# Mutating a Minibinder Against an E3 Ubiquitin-Protein Ligase

The starting design is a 63-residue minibinder with three helices, modelled against an E3 ubiquitin-protein ligase from Forsythieae. All structures here are computed, and every verdict on binding comes from a predicted score for the interface rather than from a measurement.

Target sequence, possibly one domain of the protein: MEPDDDTVHPFTRILKMDGIRNYNVEQDVYYHIFKKGEEVIECDEEPANLVQVNIDFTFNLTLRTTHLGHNEPIVNEVEISEVSESISIKPEEFLCYNKTREIMYEVLRTWPILNSRRRNLIKNVFFTGKTIAKSMSLDKNLLHFQVDIKVIHRRIYNDTHVFEETMEQPTVERNHCNMVPASDSAIKSLKRNIIDDENNGVQSCMVCLDEFFKGSKVISMPCSHVFHSNCIKKWLITSHYCPICRFEMPTN

Starting binder: SNLHVNMSIEDLFALIELLVKVYKEDGQPQIKEQIKDLVRILKRRGVFFEDFPKETREVFLRN

The predicted pose of the binder on its target:
């Protein structure tokens, strides 16, 4: 497996040591809202002039990294995901902004859009829908929208200091001891405990990222960091470092 | 297979940063699970928990 990679220490150190890097983490949200059609669907219970709305959402997330400090900016883009989801909003729900907002939110809450942008998108979709619904043929009772969303998460790096960083800390791509297990005797010597206090102190095991419960079997490392017993034993068989702080366990 | 396995470490940190910002706004469990998946990838590449930004670490710590 790959529990410990030698590129992590030098690469992470460079990222943490780059206090001169000034990047702006911004989210650009673009969306296009357009009518796909209007139809008649049979519904004995629908009052006249009430409209059901069907919305197809598409979501594209792209990371854009720009490196300044060169003759021309170096731009790299990586498309992370493209997903689609559809909802249907009943006529009585579409009459109420708050109800419609709740329905749209259930789709959008799982996508990485910042809250202020998401609120604006929901508002614009609703009011665009209302405007179009006012212009519908009177014999139509279903309105179909498409909402295409593109989110660009921008990061801007200033590379004018790359020479200084390389000269002072040429640690990227360093090969050092990864995949070296802790010794069996060191693992056997670890202090075992059972969590006996609810919600006091340590909250999560940083190997599995799950919370501790009362009765959890845990091991304390000599650095005092605490993990599920099975989690840290499995980790230490492949890497002798504490997952949190790089404390080194003995090796053979 | 996980779509994020082939991302660079820098891109993984960038995506985590975005997801953490989104998660802190409304605490959606689905976003936290995405953060966990990305953190696990970085840990397999040898990133230590203390090397994550404070905001990311706080997702897994209470207060």
């Amino acid at each position: 497996m790959e529990p410990d990679d030698d590129t992590v220490h030098p690469f992470t150190r460079i990222l943490k040591m780059d206090g001169i890097r000034n990047y702006n983490v911004e989210q650009d949200v673009y969306y296009h809202i357009f009518k796909k059609g209007e139809e008649v669907i049979e519904c004995d219970e629908e009052p006249a002039n009430l409209v059901q709305v069907n919305i197809d959402f598409t979501f594209n997330l792209t990371l854009r990294t720009t490196h300044l400090g060169h003759n021309e900016p170096i731009v790299n883009e990586v498309e992370i995901s493209e997903v689609s989801e559809s909802i249907s909003i009943k006529p009585e729900e579409f009459l109420c902004y708050n109800k419609t907002r709740e329905i749209m939110y259930e789709v959008l809450r799982t996508w990485p859009i910042l809250n202020s942008r998401r609120r604006n998108l929901i508002k614009n979709v609703f009011f665009t829908g209302k405007t179009i619904a006012k212009s519908m043929s009177l014999d139509k009772n279903l309105l179909h929208f498409q909402v295409d969303i593109k989110v660009i998460h921008r990061r801007i790096y200033n590379d004018t200091h790359v020479f200084e960083e390389t000269m002072e800390q040429p640690t990227v791509e360093r090969n050092h001891c990864n995949m070296v297990p802790a010794s069996d005797s060191a693992i056997k010597s670890l202090k075992r405990n059972i969590i006996d206090d609810e919600n006091n102190g340590v909250q999560s095991c940083m190997v599995c990222l799950d919370e501790f419960f009362k009765g959890s079997k845990v091991i304390s490392m000599p650095c005092s960091h605490v993990f599920h017993s099975n989690c840290i034993k499995k980790w230490l068989i492949t890497s002798h470092y504490c997952p949190i702080c790089r404390f080194e366990m003995p090796t053979n | 297979s996980n779509l994020h396995v082939n991302m660079s470490i820098e891109d993984l940190f960038a995506l985590i940063e975005l997801l953490v910002k989104v998660y802190k706004e409304d605490g959606q469990p689905q976003i936290k699970e995405q953060i966990k998946d990305l953190v696990r990838i970085l840990k397999r590449r040898g990133v230590f928990f203390e090397d994550f930004p404070k905001e990311t670490r706080e997702v897994f710590l209470r207060n």

The binder's first helix lays Leu15, Leu18, Leu19 and Val22 across a largely nonpolar patch formed by target Leu61, Leu63, Pro112 and His153. Its second helix runs past target residues 206 to 210. The following loop brings binder Phe48, Phe49 and Glu50 alongside target residues 241 to 246, and Phe60 in the third helix rests on target Met206 and Leu209.

Each variant is made from, and compared with, the best design so far, called the incumbent. All mutations are in the binder.

## 1. Val22Lys and Asp51His

Val22Lys with Asp51His reduces predicted binding. In the incumbent, Val22 rests on target Pro112 and Asp51 forms a salt bridge with target Arg246. The variant cannot be placed reliably, but putting a charge on a nonpolar contact and removing an ion pair are both plausible costs.

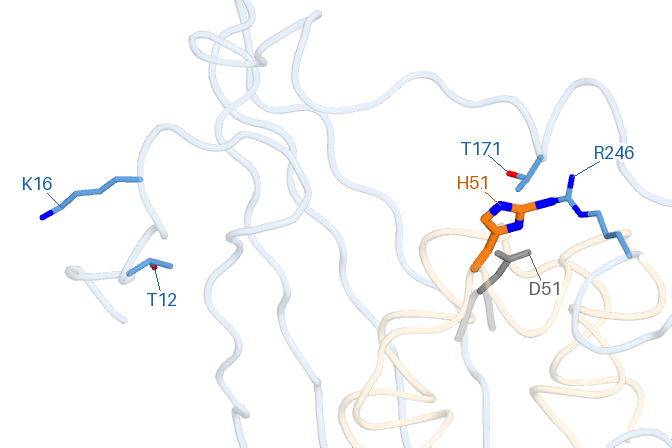
Asp51His, with the old side chain in gray, the new in orange, and target residues including Lys16 and Arg246 in blue. The close-ups each come from a single predicted structure, whose polar contacts are dashed; the text follows the consensus of the predictions, so the two can differ.

## 2. Glu10His, Glu25Ser and Lys36Arg

The combination of Glu10His, Glu25Ser and Lys36Arg is inferior by the score. Originally, the Glu10 backbone hydrogen-bonds to target Arg155, Glu25 engages target Leu114 and Asn115, and Lys36 lies against target Leu209 while pairing with Asp210. Without a dependable model of the new complex, it is unclear which interaction suffers.

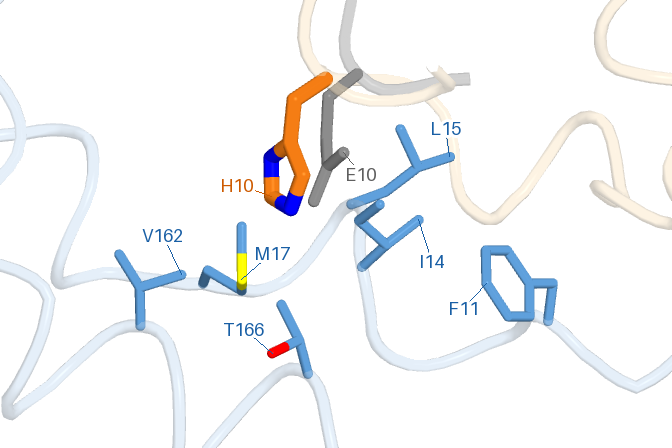
Glu10His, shown with target Phe11, Ile14, Leu15 and Met17.

## 3. Glu50Ser

Glu50Ser leaves predicted binding essentially unchanged and is not kept. Serine gives up the glutamate's packing against target Ile244 and Cys245, but retains the main-chain hydrogen bond with Ile244 and adds a bond to that residue's backbone. This suggests that the loop relies more on its backbone here than on the side chain.

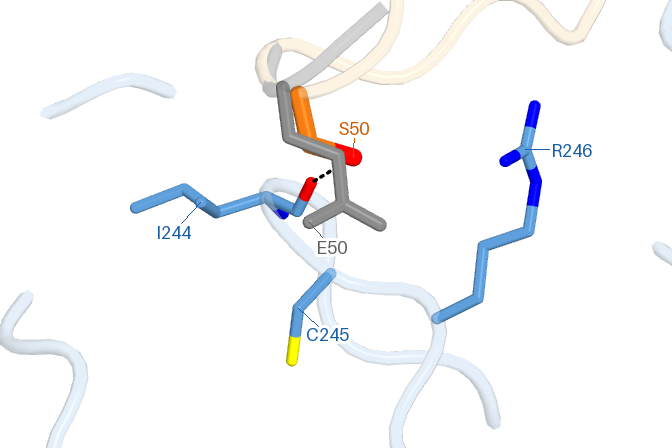
Glu50Ser beside target Ile244, Cys245 and Arg246.

## 4. Leu15Phe, Glu17Ser and Leu18Tyr

With Leu15Phe, Glu17Ser and Leu18Tyr, predicted affinity decreases. Leu15 normally meets target Leu63, and Leu18 sits among target Leu61, Pro112 and His153, whereas Glu17 is peripheral. Larger aromatic side chains may crowd this patch, although the variant's placement is too uncertain to show it.

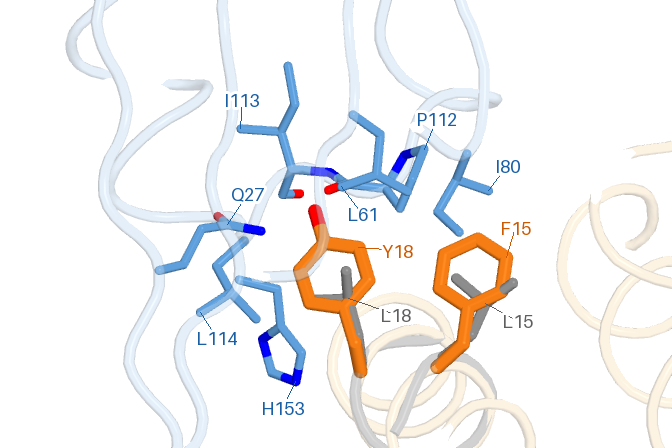
Leu18Tyr and Leu15Phe, laid onto the earlier design's pose, with target Leu61, Ile80, Pro112 and His153.

## 5. Glu25Met and Lys36Arg

Together, Glu25Met and Lys36Arg are predicted to weaken binding. No reliable pose emerges. A methionine side chain cannot reproduce the hydrogen bond from Glu25 to the backbone of target Asn115, and arginine may fit less well beside target Asp210. Variant 2 also alters both positions, so their effects remain entangled.

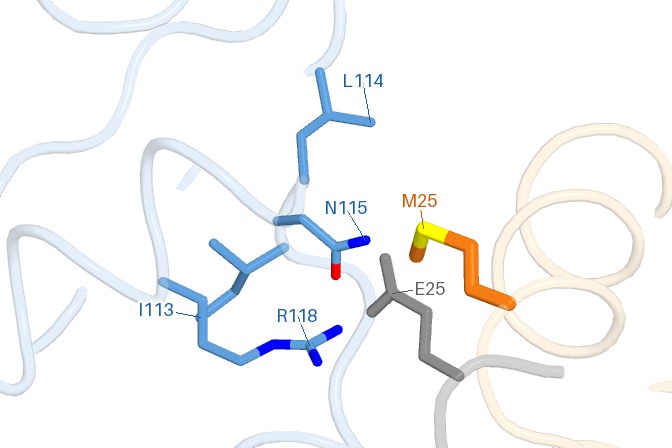
Glu25Met with target Leu114, Asn115 and Arg118.

## 6. Leu15Phe, Gln28Phe and Arg45Val

Leu15Phe, Gln28Phe and Arg45Val are jointly predicted to be neutral, so the starting design stays. In a shifted pose, Phe15 reaches target Leu61 and Ile80 as well as Leu63. Phe28 lies against target Arg109 and Thr110 but lacks the glutamine's hydrogen bond, and Val45 only grazes the target. Since Phe15 is tolerated here, suspicion in variant 4 moves toward the other mutations.

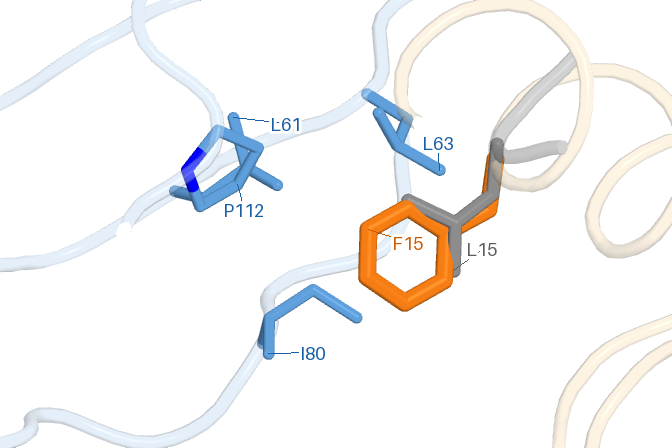
Leu15Phe among target Leu61, Leu63, Ile80 and Pro112.

## 7. Lys43Met

Lys43Met greatly increases predicted affinity, and this variant becomes the incumbent. The lysine, in the second helix, touches target Val207 and hydrogen-bonds to the backbones of Met206 and Val207. Methionine instead settles against target Trp235 and Pro243 as the pose shifts.

The gain belongs to this single mutation. A likely explanation is that a flexible, uncharged side chain can nestle against those rings without the cost of stripping water from a charge, which more than repays the lost hydrogen bonds.

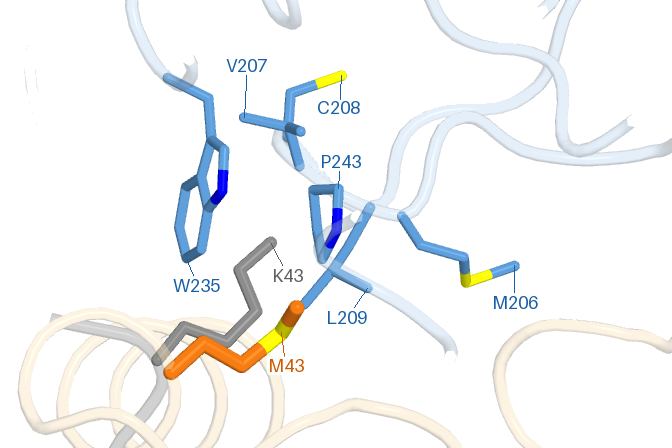
Lys43Met with target Met206, Val207, Trp235 and Pro243.

## 8. Ala14Phe

After Ala14Phe, predicted binding is about the same, and the incumbent stands. The alanine, in the first helix, touches target Arg155 and makes a backbone hydrogen bond to His153. Phenylalanine loses that bond while spreading over target Val25, Leu63 and residues 153 to 155. Broader contact does not by itself guarantee a better prediction.

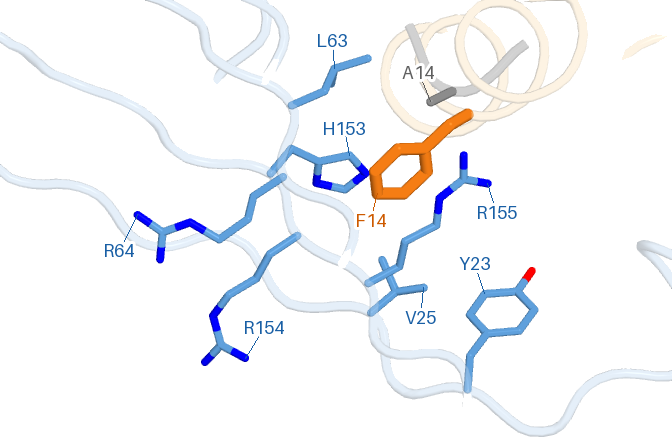
Ala14Phe with target Val25, Leu63, His153 and Arg155.

## 9. Leu3Glu, Ala14Phe and Gln28Ala

The variant carrying Leu3Glu, Ala14Phe and Gln28Ala is superior by the score, and all three mutations are carried forward. Leu3 has no stable partner, whereas Glu3 hydrogen-bonds to target Ser81. Phe14 repeats its contacts from variant 8. Ala28 stays against target Arg109 but forfeits the glutamine's hydrogen bonds to it and to Tyr105.

Because Ala14Phe alone is neutral, the gain appears to need at least one of the other mutations, perhaps acting together with it.

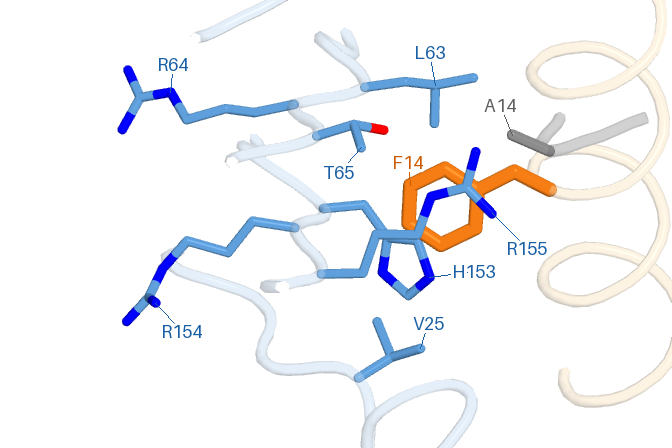
Ala14Phe shown with target Leu63, Thr65, His153 and Arg155.

## 10. Arg62Lys

Arg62Lys is predicted to be neutral and is not adopted. Near the binder's C terminus, arginine forms a salt bridge with target Glu211 and a backbone hydrogen bond to Gln203, while lysine simply leans on Gln203. Those polar interactions seem to contribute little.

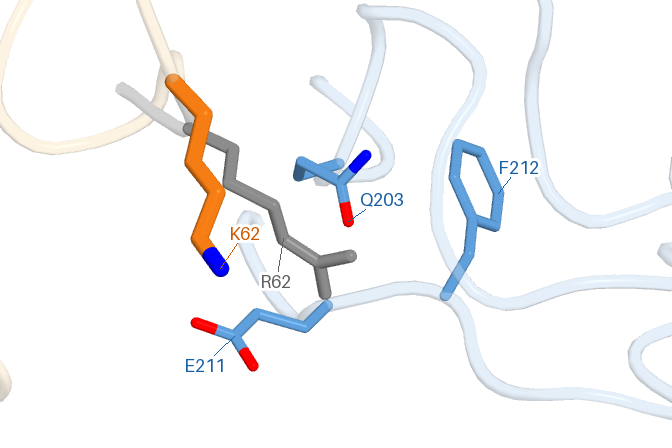
Arg62Lys near target Gln203, Glu211 and Phe212.

## 11. Ala28Glu and Phe48Lys

Introducing Ala28Glu and Phe48Lys decreases predicted affinity. Glu28 gains a salt bridge with target Arg109. Lys48 remains beside target residues 244 to 246 but loses the phenylalanine's contact with Tyr241. Exchanging an aromatic ring for a positive charge next to target Arg246 may outweigh the new ion pair, though neither mutation is tested alone.

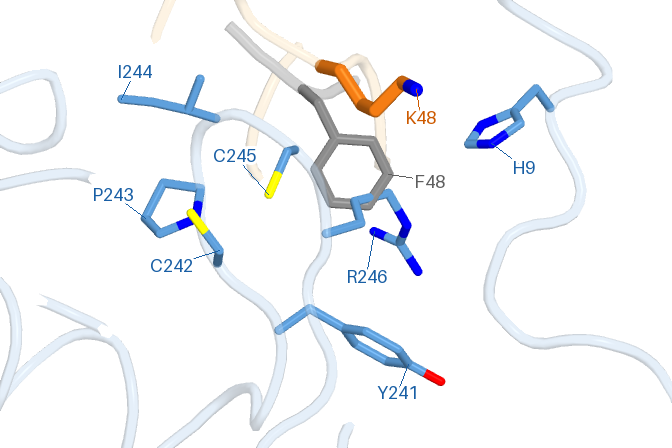
Phe48Lys alongside target Tyr241, Ile244, Cys245 and Arg246.

## 12. Arg40Lys

With Arg40Lys, predicted binding is unchanged, so arginine stays. Both residues hydrogen-bond from the second helix to the backbone of target Cys208. Either long, positively charged donor apparently serves.

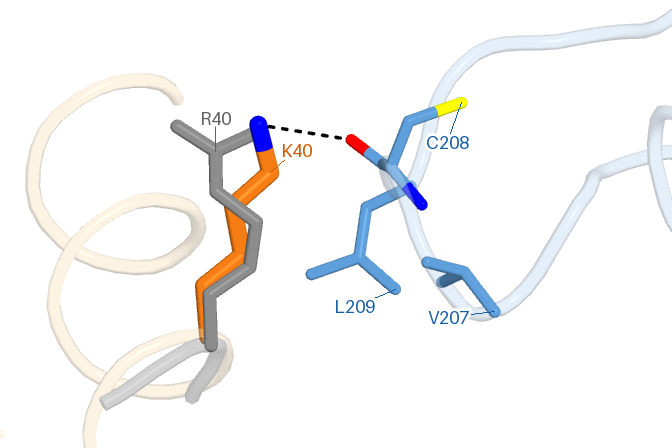
Arg40Lys beside target Val207, Cys208 and Leu209.

## 13. Phe13Met and Phe14Glu

The pair Phe13Met and Phe14Glu is predicted to be deleterious. Met13 loses the contact with target Phe11. Glu14 hydrogen-bonds to target Thr65 and pairs with Arg155, but leaves Val25, Leu63, His153 and Arg154. The new polar bonds probably fail to compensate for the packing lost with the two rings. Binder Asp11 also loses its own salt bridge to target Arg155.

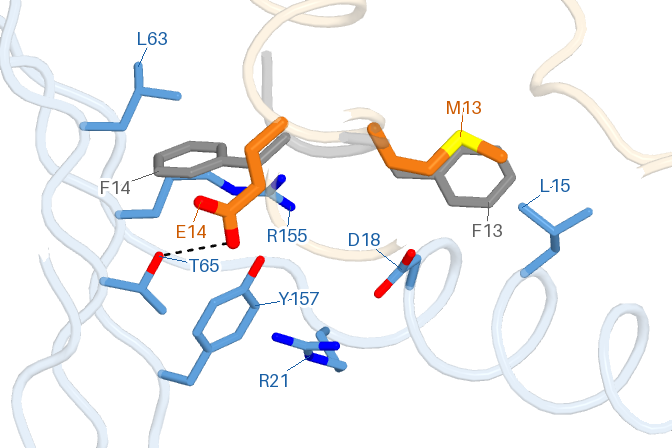
Phe14Glu and Phe13Met with target Leu63, Thr65 and Arg155.

## 14. Glu10Asp, Leu18Met and Arg45His

Glu10Asp, Leu18Met and Arg45His give a variant that is inferior by the score. Position 10 remains marginal, and His45 picks up target Val172. Met18 keeps the leucine's contacts with target Leu61, Pro112 and His153 but loses Leu114, while binder Glu3 loses its hydrogen bond to target Ser81. Branched leucine may fit better, but these mixed changes do not clearly explain the result.

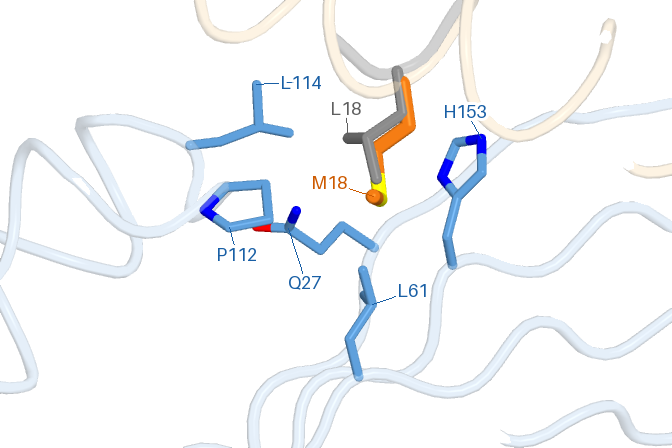
Leu18Met among target Leu61, Pro112, Leu114 and His153.

## 15. Glu10Pro and Lys21Met

Glu10Pro and Lys21Met together improve predicted binding, and both enter the incumbent. Lys21 only brushes target Val25 and Leu114, whereas Met21 lies against both, extending the nonpolar face of the first helix. Pro10 has no lasting target contact, but proline often suits the first turn of a helix. Binder Glu17 also gains a hydrogen bond to target Tyr23 and a salt bridge with Arg155. Either mutation, or both, could be responsible.

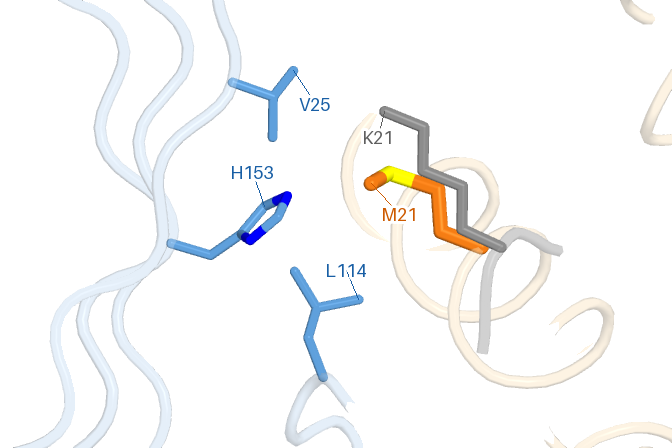
Lys21Met with target Val25, Leu114 and His153.

## 16. Arg62Lys

On the new incumbent, Arg62Lys again leaves predicted affinity about level and is not retained. Arginine now scarcely reaches target Gln203, while lysine contacts it and adds a backbone hydrogen bond. As in variant 10, contacts at this end of the binder seem to matter little.

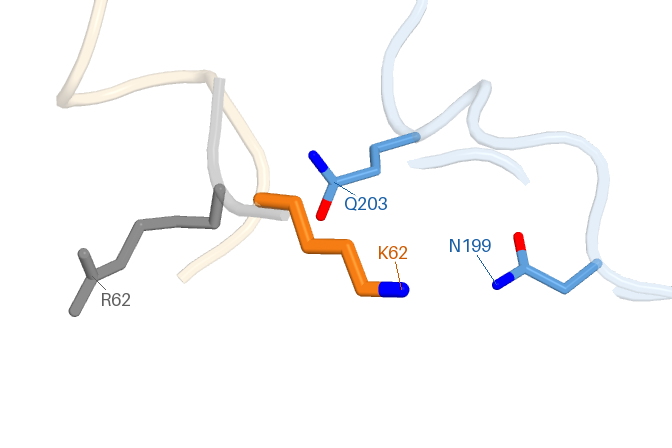
Arg62Lys near target Asn199 and Gln203.

## 17. Phe14Tyr, Leu18His and Asn63Tyr

Combining Phe14Tyr, Leu18His and Asn63Tyr is predicted to weaken binding greatly. Tyr14 keeps target Leu63 and Arg155 but loses His153, and Tyr63 hardly engages the target. His18 retains the leucine's neighbours and adds hydrogen bonds to target His153 and the Pro112 backbone. Nearby, binder Leu15 and Met21 lose target Leu63 and Leu114, respectively.

Burying polar groups in this patch may cost more than the new bonds return, although the loss cannot be assigned to one mutation.

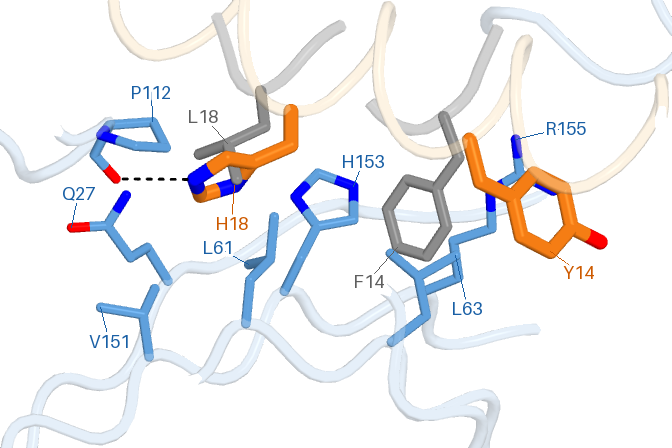
Phe14Tyr and Leu18His with target Leu61, Leu63, Pro112, His153 and Arg155.

## 18. His4Pro and Leu42Ala

His4Pro with Leu42Ala is predicted to be neutral, and the incumbent stays. His4 only skims target Ile80, and Pro4, Leu42 and Ala42 make no consistent target contact. Small changes elsewhere appear to balance out.

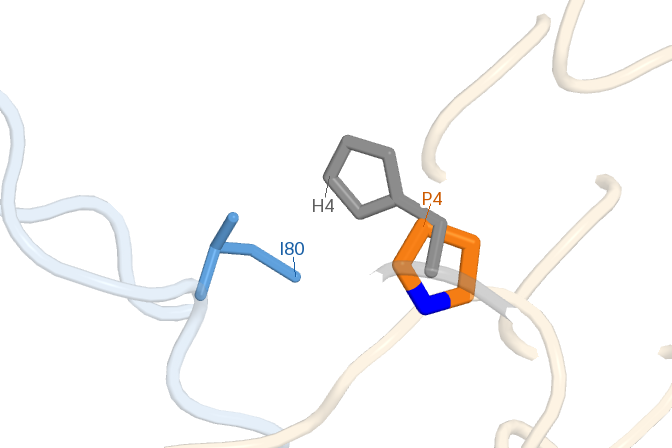
His4Pro near target Ile80.

## The final design and what the target wants

The best design is variant 15, which carries Leu3Glu, Glu10Pro, Ala14Phe, Lys21Met, Gln28Ala and Lys43Met. Its modelled interface is confident, and its predicted binding is greatly improved over the start.

Final binder: SNEHVNMSIPDLFFLIELLVMVYKEDGAPQIKEQIKDLVRILMRRGVFFEDFPKETREVFLRN

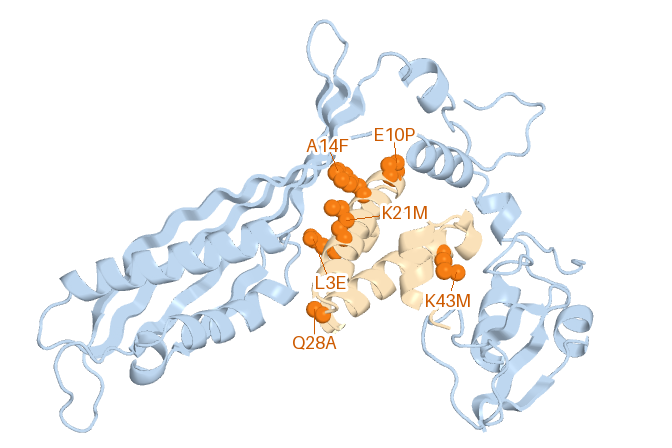
The final complex, with the target in pale blue, the binder in pale orange, and side chains that differ from the start as orange spheres.

The predictions favor nonpolar side chains on two target surfaces. On one, binder Met43 meets target Met206, Trp235 and Pro243, while binder Phe48, Phe49 and Phe60 cover neighbouring residues, including target Leu209, Tyr241 and Ile244. Methionine in place of lysine at 43 is the only gain traced to a single mutation. On the other surface, binder Phe14, Leu15, Leu18, Leu19, Met21 and Val22 cover target Val25, Leu61, Leu63, Pro112, Leu114 and His153. Leucine is the safest choice at 18, since every variant replacing it fares worse, though always with other mutations present.

Around these surfaces, the favored design places acidic Glu17, Asp26 and Asp51 against target arginines, Glu3 at target Ser81, Glu25 at target Asn115, and Lys36 at target Asp210. Binder positions 40 and 62 accept lysine or arginine, and position 50 accepts serine with its backbone pairing intact.

With the caution due to combined mutations, the predictions argue against polar or charged replacements at binder positions 14, 18, 22 and 48, and against altering Glu25 and Lys36 together. They give little support to sacrificing nonpolar packing for an extra hydrogen bond or salt bridge.